A tryptophan on a loop of the target, a bacterial DUF4143 domain-containing protein, lies beside a patch of nonpolar side chains from neighbouring strands and a helix. A 78-residue helical minibinder is modelled over this surface. All structures and changes in binding described here are computed predictions, with no laboratory measurement behind them.

Target: MVFSELIKMGYKPKYNLFYYKTRNNKEVDFILRENLKVKTLIQVAYQVDEAGVKEREMKALAEASEELKCNKLIVLTWDHEEEIMWQEKKIKFIPVWKWMLKL

Starting binder: QSLKELADEVLDGMPPESREMVRRFLKYAEEAGASEAELKRFLRRLEELVESGQDDGPTIFRAMFIFALEWRQELERQ

Folding the sequences together gives this model.
Amino acid sequence: MVFSELIKMGYKPKYNLFYYKTRNNKEVDFILRENLKVKTLIQVAYQVDEAGVKEREMKALAEASEELKCNKLIVLTWDHEEEIMWQEKKIKFIPVWKWMLKL
Amino acid sequence: QSLKELADEVLDGMPPESREMVRRFLKYAEEAGASEAELKRFLRRLEELVESGQDDGPTIFRAMFIFALEWRQELERQ
């Protein structure tokens, strides 16, 4: 699990960032909360080029999006940048170096 | 030791594909307002990873993600 890997590397958890598991046991690496509202759902995936990887990440995001009523869905990657409409939800794949900016 | 000197030393120890990605990350972090002290702390963490042989792409990615995540959270507190 990405969250536990980050803790081993020295990440200090904050109040506004949480691991989430849907009722069907699909994992979303982080949800970002702001003022008690879920603002962003975040998957962290170094590479997504192998068959089925994008779909798995997107299925989890879409399911969590329905449960949490949040439509800002991103996948943070090493270098993959893409925007996909999947099940009528916009999902952005963004390299982490680009995401850290206030874009 | 200057930020540039530290960056050059750390990047020289990394695989070429990781060098390019880390260089982009440092450039954008600096342009976005990360302080020299913050960038040096990140580079020293990378140096530890390189010196211990933990410099594969996924490990460097996680280090970059931790820095980006913590830095964005600090900005939101202001």

The tryptophan is target Trp78. Binder helix 2 lies against it and against target Trp97 and Met100, while helix 4 runs from target Tyr46, past Trp78 and Val96, to Trp99. Each variant mutates the baseline, the best binder so far.

The first variant combines E17R in helix 2 with M64Y in helix 4, and predicted binding is weaker. Binder Arg17 gains a salt bridge to target Asp79. Tyr64 keeps the methionine's contact with target Trp78 but trades Val96 for Trp97, and binder Ile60 loses Trp78. The bulky ring may crowd this region, although the two effects cannot be separated.

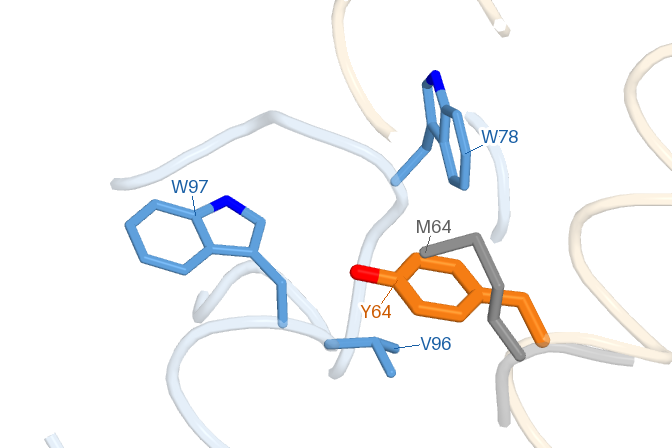
M64Y beside target Trp78, Val96 and Trp97, with the old side chain gray, the new one orange and target residues blue. Throughout, dashed lines are the polar contacts of just the one model drawn; some don't hold up in repeat predictions, and the text doesn't count them.

F61L, in helix 4, gives stronger predicted binding. Leucine retains the phenylalanine's contacts with target Val44, Tyr46, Thr77, Trp78 and Val96, giving up only Ala45. A smaller, nonplanar side chain probably fits this hollow more comfortably. Leu61 enters the baseline.

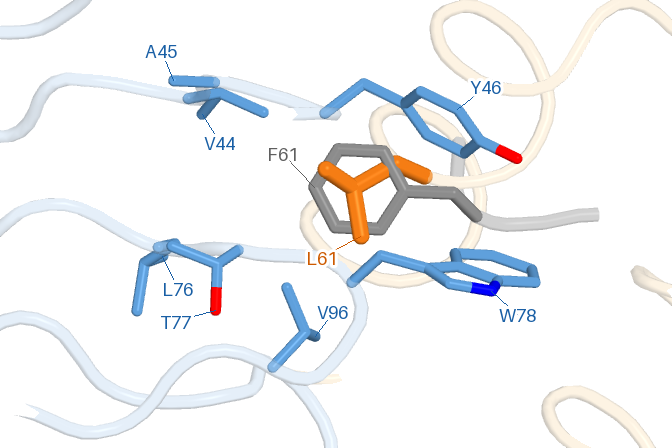
F61L among target Val44, Tyr46, Trp78 and Val96.

With L6Y and P58N, predicted binding is stronger, and both are kept. Binder position 6, in helix 1, makes no lasting target contact in either form. In helix 4, Pro58 rested against target Tyr46, whereas Asn58 hydrogen-bonds to that residue's backbone. This bond is the likelier cause, though it is not tested alone.

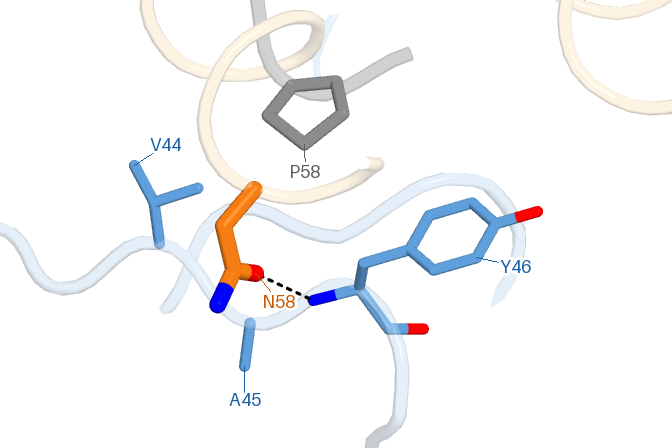
P58N near target Val44, Ala45 and Tyr46.

R72A weakens predicted binding. Binder Arg72, late in helix 4, hydrogen-bonds to the backbone of target Trp99 and lies along Trp99, Met100 and Lys102. Alanine reaches only target Leu103. Losing the bond and the packing apparently outweighs any relief from the nearby lysine's positive charge, so the baseline retains arginine.

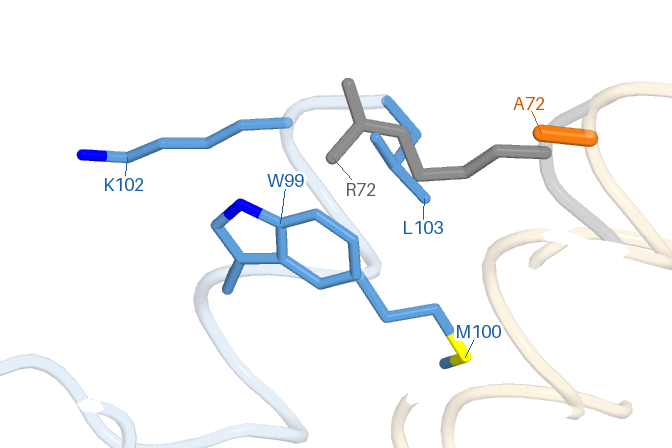
R72A with target Trp99, Met100, Lys102 and Leu103.

The charge reversal E17K leaves predicted binding essentially unchanged. Lysine settles against target Tyr46, which the glutamate only grazed, but forms no salt bridge. Charge seems to matter little here, and the mutation is not adopted.

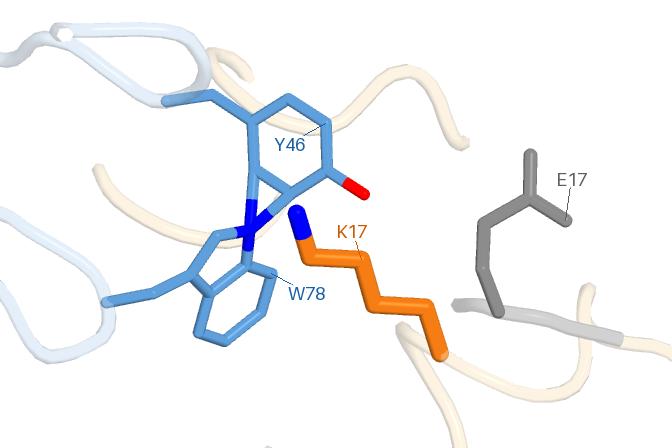
E17K near target Tyr46 and Trp78.

Pairing M64H with F65R makes predicted binding much weaker. In the baseline, Met64 touches target Trp78, and Phe65 sits among target Leu17, Phe30, Ile42, Leu76 and Trp99. The variant cannot be placed reliably, so its contacts are unknown. A plausible cause is the cost of burying arginine's charge in a nonpolar pocket.

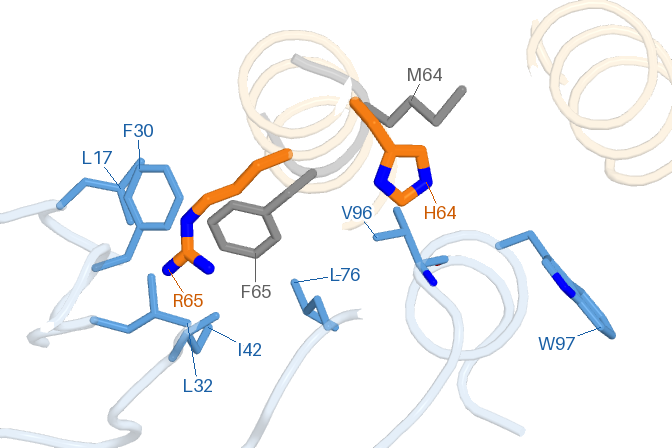
F65R and M64H laid onto the earlier pose, with target Leu17, Phe30, Leu76 and Val96.

Y28W and A68L together give much weaker predicted binding. The binder shifts, and its residue 28, in helix 2, moves from target Trp97 to Met100 and Leu101, while binder Phe25 also loses Trp97. Leu68 meets the same target residues as the alanine did, Trp99 and Met100, so its extra bulk may push helix 4 out of position.

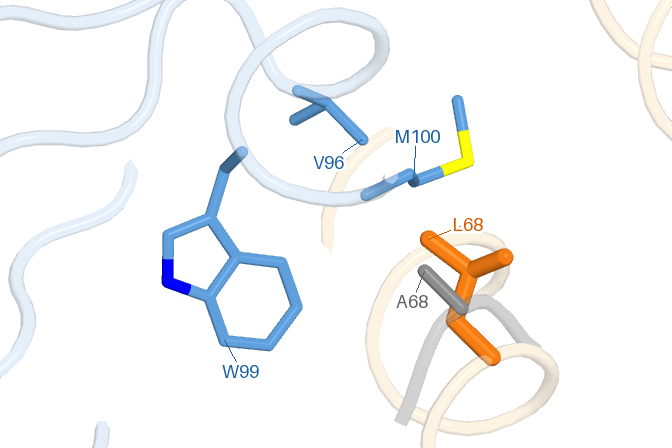
A68L against target Val96, Trp99 and Met100.

For A32L with L61I, predicted binding is weaker. Leu32, in helix 2, reaches target Met100 and Leu101, where alanine only skimmed Leu101. Ile61 keeps the leucine's partners and adds target Val96. However, binder Ala68 and Leu69 both lose target Trp99, suggesting that the local gains disturb packing farther along helix 4.

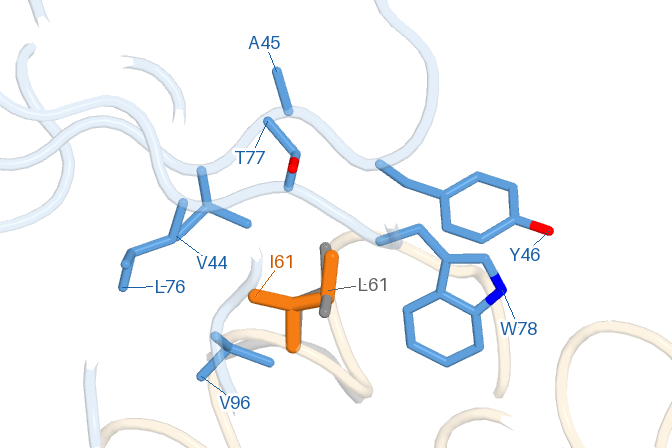
L61I among target Val44, Tyr46, Trp78 and Val96.

A variant carrying A32I and N58F is predicted to bind much more weakly. Ile32, like alanine, hardly reaches target Leu101. Phe58 loses the hydrogen bond to target Tyr46 and meets target Val2 and Leu6 instead, with the binder docked differently. Replacing a small polar anchor with a large ring may drive the rearrangement.

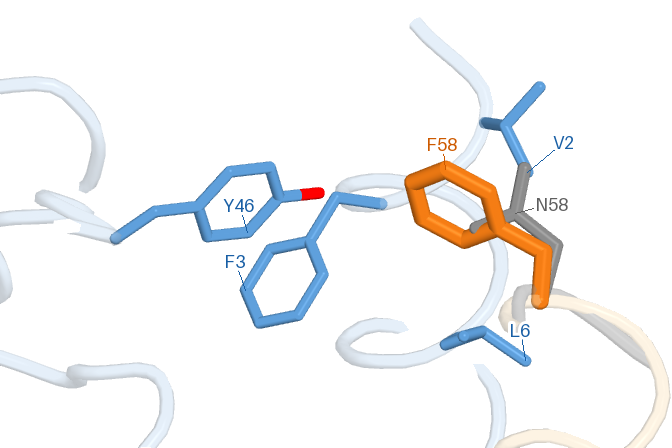
N58F with target Val2, Phe3, Leu6 and Tyr46, the old binder laid onto the new pose.

Two truncations in helix 4, M64A and E76A, make predicted binding stronger. Ala64 still touches target Trp78 and adds Val96, while binder Val22 and Phe25 gain contacts with Trp78 and Val96, respectively. Ala76 gives up salt bridges to target Lys14 and Lys102. The smaller residue 64 may let helix 2 close in, though neither mutation is isolated. Both join the baseline.

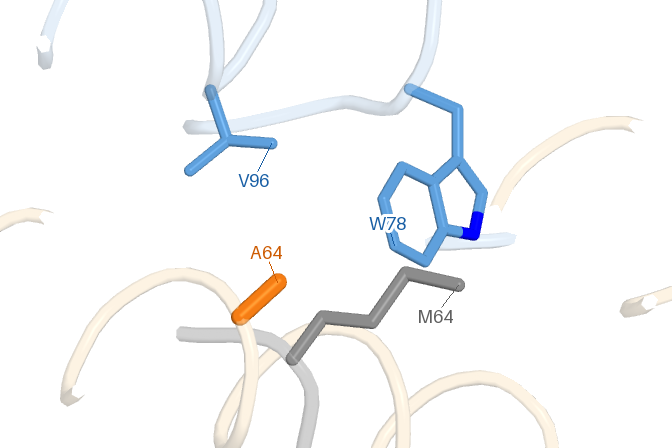
M64A beside target Trp78 and Val96.

Two more truncations in that helix, T59A and F67A, make predicted binding weaker. Thr59 had no persistent target contact, and its replacement merely brushes target Met1. Removing the Phe67 ring takes nonpolar cover away from target Met100, which may account for the loss.

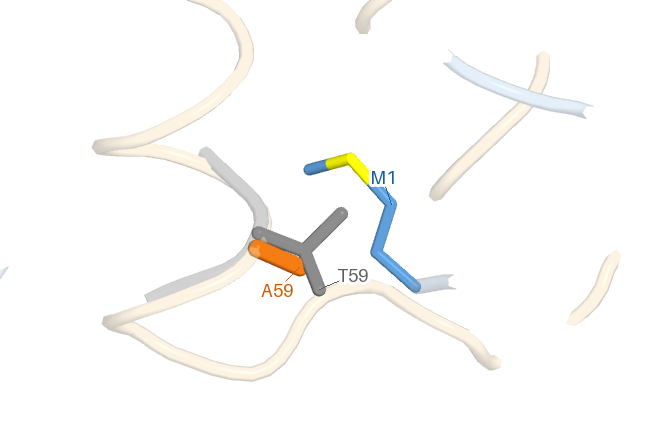
T59A near target Met1.

Y28W returns alongside Q73I, with little change in predicted binding. Trp28 rests on target Trp97 as the tyrosine did, and binder residue 73 exchanges target Lys12 for Tyr15. Neither is kept. Since Trp28 is tolerated here, A68L becomes the likelier cause of the earlier large loss.

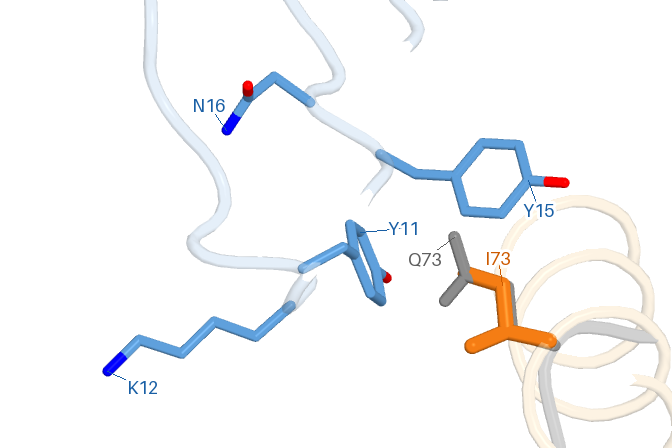
Q73I near target Tyr11, Lys12, Tyr15 and Asn16.

The triple mutation F65V, R72A and Q73N yields stronger predicted binding and becomes the baseline. Val65 keeps target Phe30, Leu76 and Trp99, dropping Leu17 and Ile42 but adding Val96. Ala72 loses the bond to target Trp99 and touches Tyr15 and Leu103. Asn73 leaves target Lys12 to lie against Pro13 and Tyr15, hydrogen-bonding to the backbone of Lys14 and Tyr15.

R72A was unfavorable alone in an earlier baseline, so its effect may depend on its neighbours. Perhaps the three shorter side chains together let helix 4 approach closely enough to form the new backbone bonds.

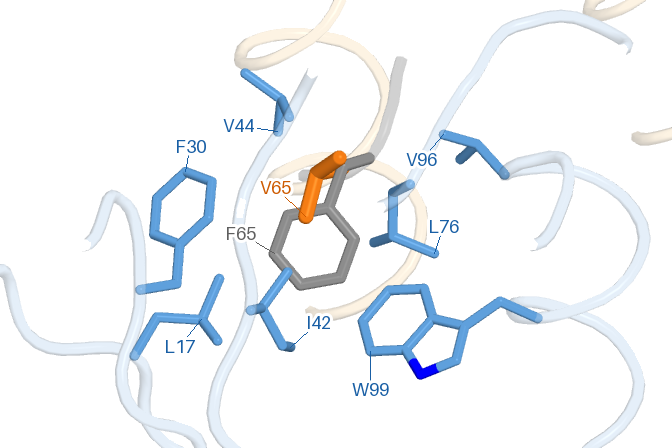
F65V among target Leu17, Phe30, Leu76, Val96 and Trp99.

When R24E is combined with R62K, predicted binding is much weaker. Lys62, in helix 4, preserves the arginine's salt bridge to target Asp29 and its contacts with Phe30 and Val44. In helix 2, Arg24 only grazed target Asp79, whereas Glu24 hydrogen-bonds to Trp78. Binder Met21, Val22 and Phe25 each lose a contact. An acid near target Asp79 may unsettle helix 2, but the contacts do not fully explain so large a drop.

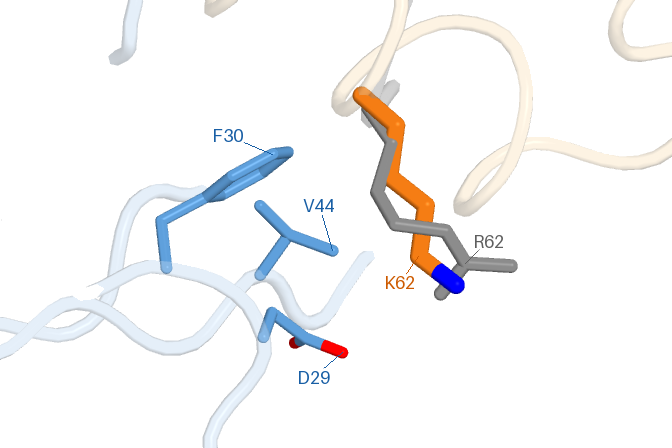
R62K with target Asp29, Phe30 and Val44.

N58M, V65R and L69Y together weaken predicted binding greatly, and no dependable pose emerges. Methionine cannot reproduce the asparagine's side-chain bond to target Tyr46, and tyrosine adds bulk where Leu69 met target Tyr15 and Leu17. Arginine at binder position 65 is common to both variants that could not be placed, which again suggests a penalty for buried charge.

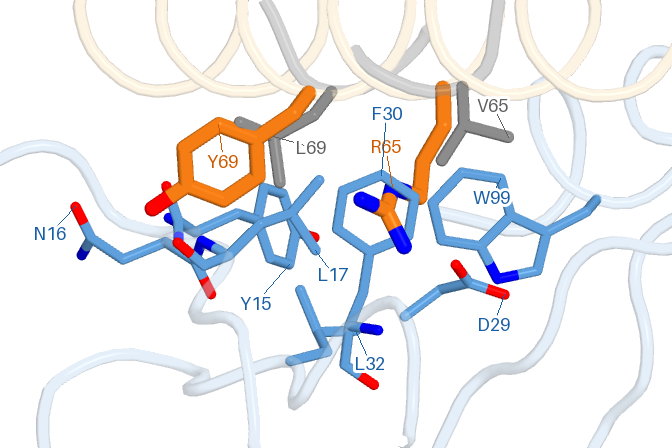
V65R and L69Y laid onto the earlier pose, with target Tyr15, Leu17, Phe30 and Trp99.

E30Q has no appreciable effect on predicted binding. This helix 2 position makes no sustained target contact as either acid or amide, and the baseline keeps glutamate.

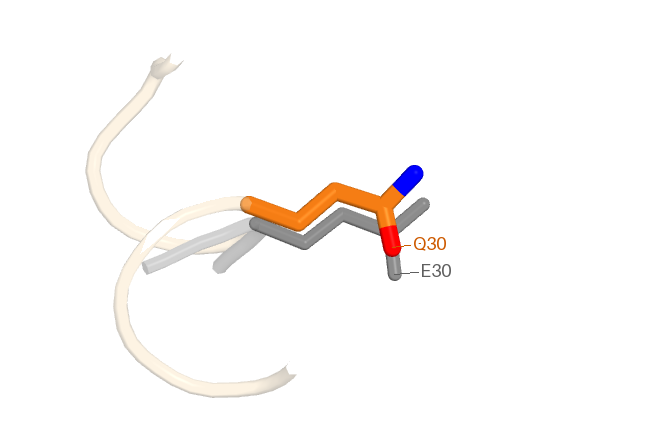
E30Q, with no target residue close enough to be drawn.

After M21K, predicted binding is about the same. Lysine's aliphatic stem maintains the methionine's contact with target Trp78, and both it and binder Arg24 form salt bridges to target Asp79. Such ion pairs may only just repay the cost of shedding water. Met21 stays.

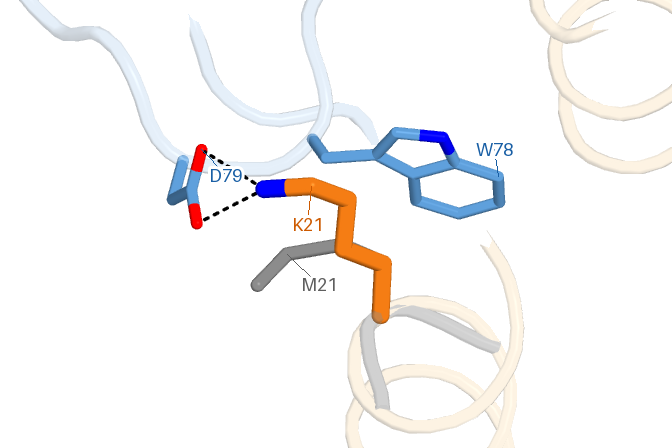
M21K beside target Trp78 and Asp79.

W71F with A72G results in weaker predicted binding. Phe71 still covers target Met100, but Gly72 loses the alanine's packing against target Tyr15 and Leu103, and binder Asn73 loses its bonds to the target backbone. Glycine removes a methyl group and tends to destabilize helices, so it may loosen this end of helix 4.

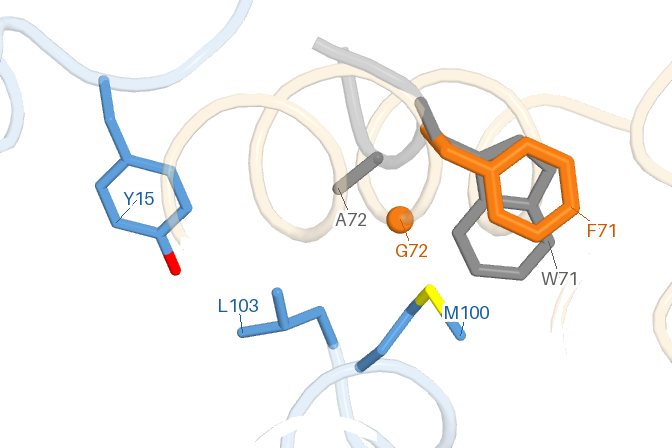
A72G and W71F with target Tyr15, Met100 and Leu103.

Combining A64L, W71D and R77V makes predicted binding much weaker. Leu64 keeps target Trp78 and adds Val96, and Val77 touches target Tyr11 as the arginine did. Asp71 abandons the tryptophan's contact with target Met100, while binder Phe25 loses target Trp78. Uncovering the methionine and crowding position 64 could both contribute.

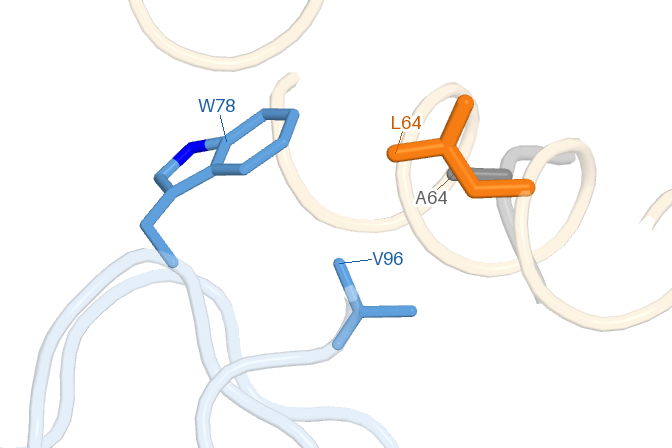
A64L beside target Trp78 and Val96.

The best design overall carries L6Y, P58N, F61L, M64A, F65V, R72A, Q73N and E76A, and its predicted binding is much stronger than that of the starting binder.

Final binder: QSLKEYADEVLDGMPPESREMVRRFLKYAEEAGASEAELKRFLRRLEELVESGQDDGNTILRAAVIFALEWANELARQ

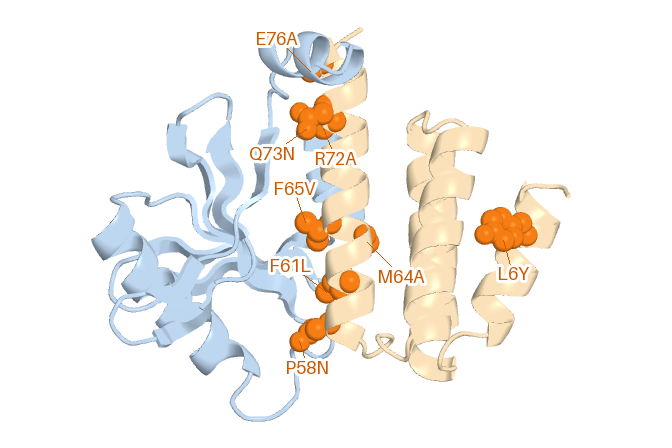
The final complex, with the target pale blue, the binder pale orange and side chains that differ from the start as orange spheres.

The predictions favor a compact nonpolar face on binder helix 4. Leu61, the only gain isolated by a single mutation, fits between target Val44, Trp78 and Val96, and Val65 sits against target Phe30, Leu76 and Trp99. Alanines at binder positions 64 and 68 appear to allow a close approach. Around them, binder Met21, Val22 and Phe25 enclose target Trp78, while aromatic rings at binder positions 28, 67 and 71 cover target Trp97 and Met100.

The favored polar contacts flank this core. Binder Asn58 bonds to the backbone of target Tyr46, binder Arg62 pairs with target Asp29, and binder Asn73, with alanine beside it at 72, bonds to the backbone of target Lys14 and Tyr15. Extra salt bridges to target Asp79 bring no predicted gain. Although the evidence comes from combined mutations, the predictions argue against charge at binder positions 65 and 71, bulk at 58, 64 and 68, glycine at 72, and the pairing of Glu24 with Lys62.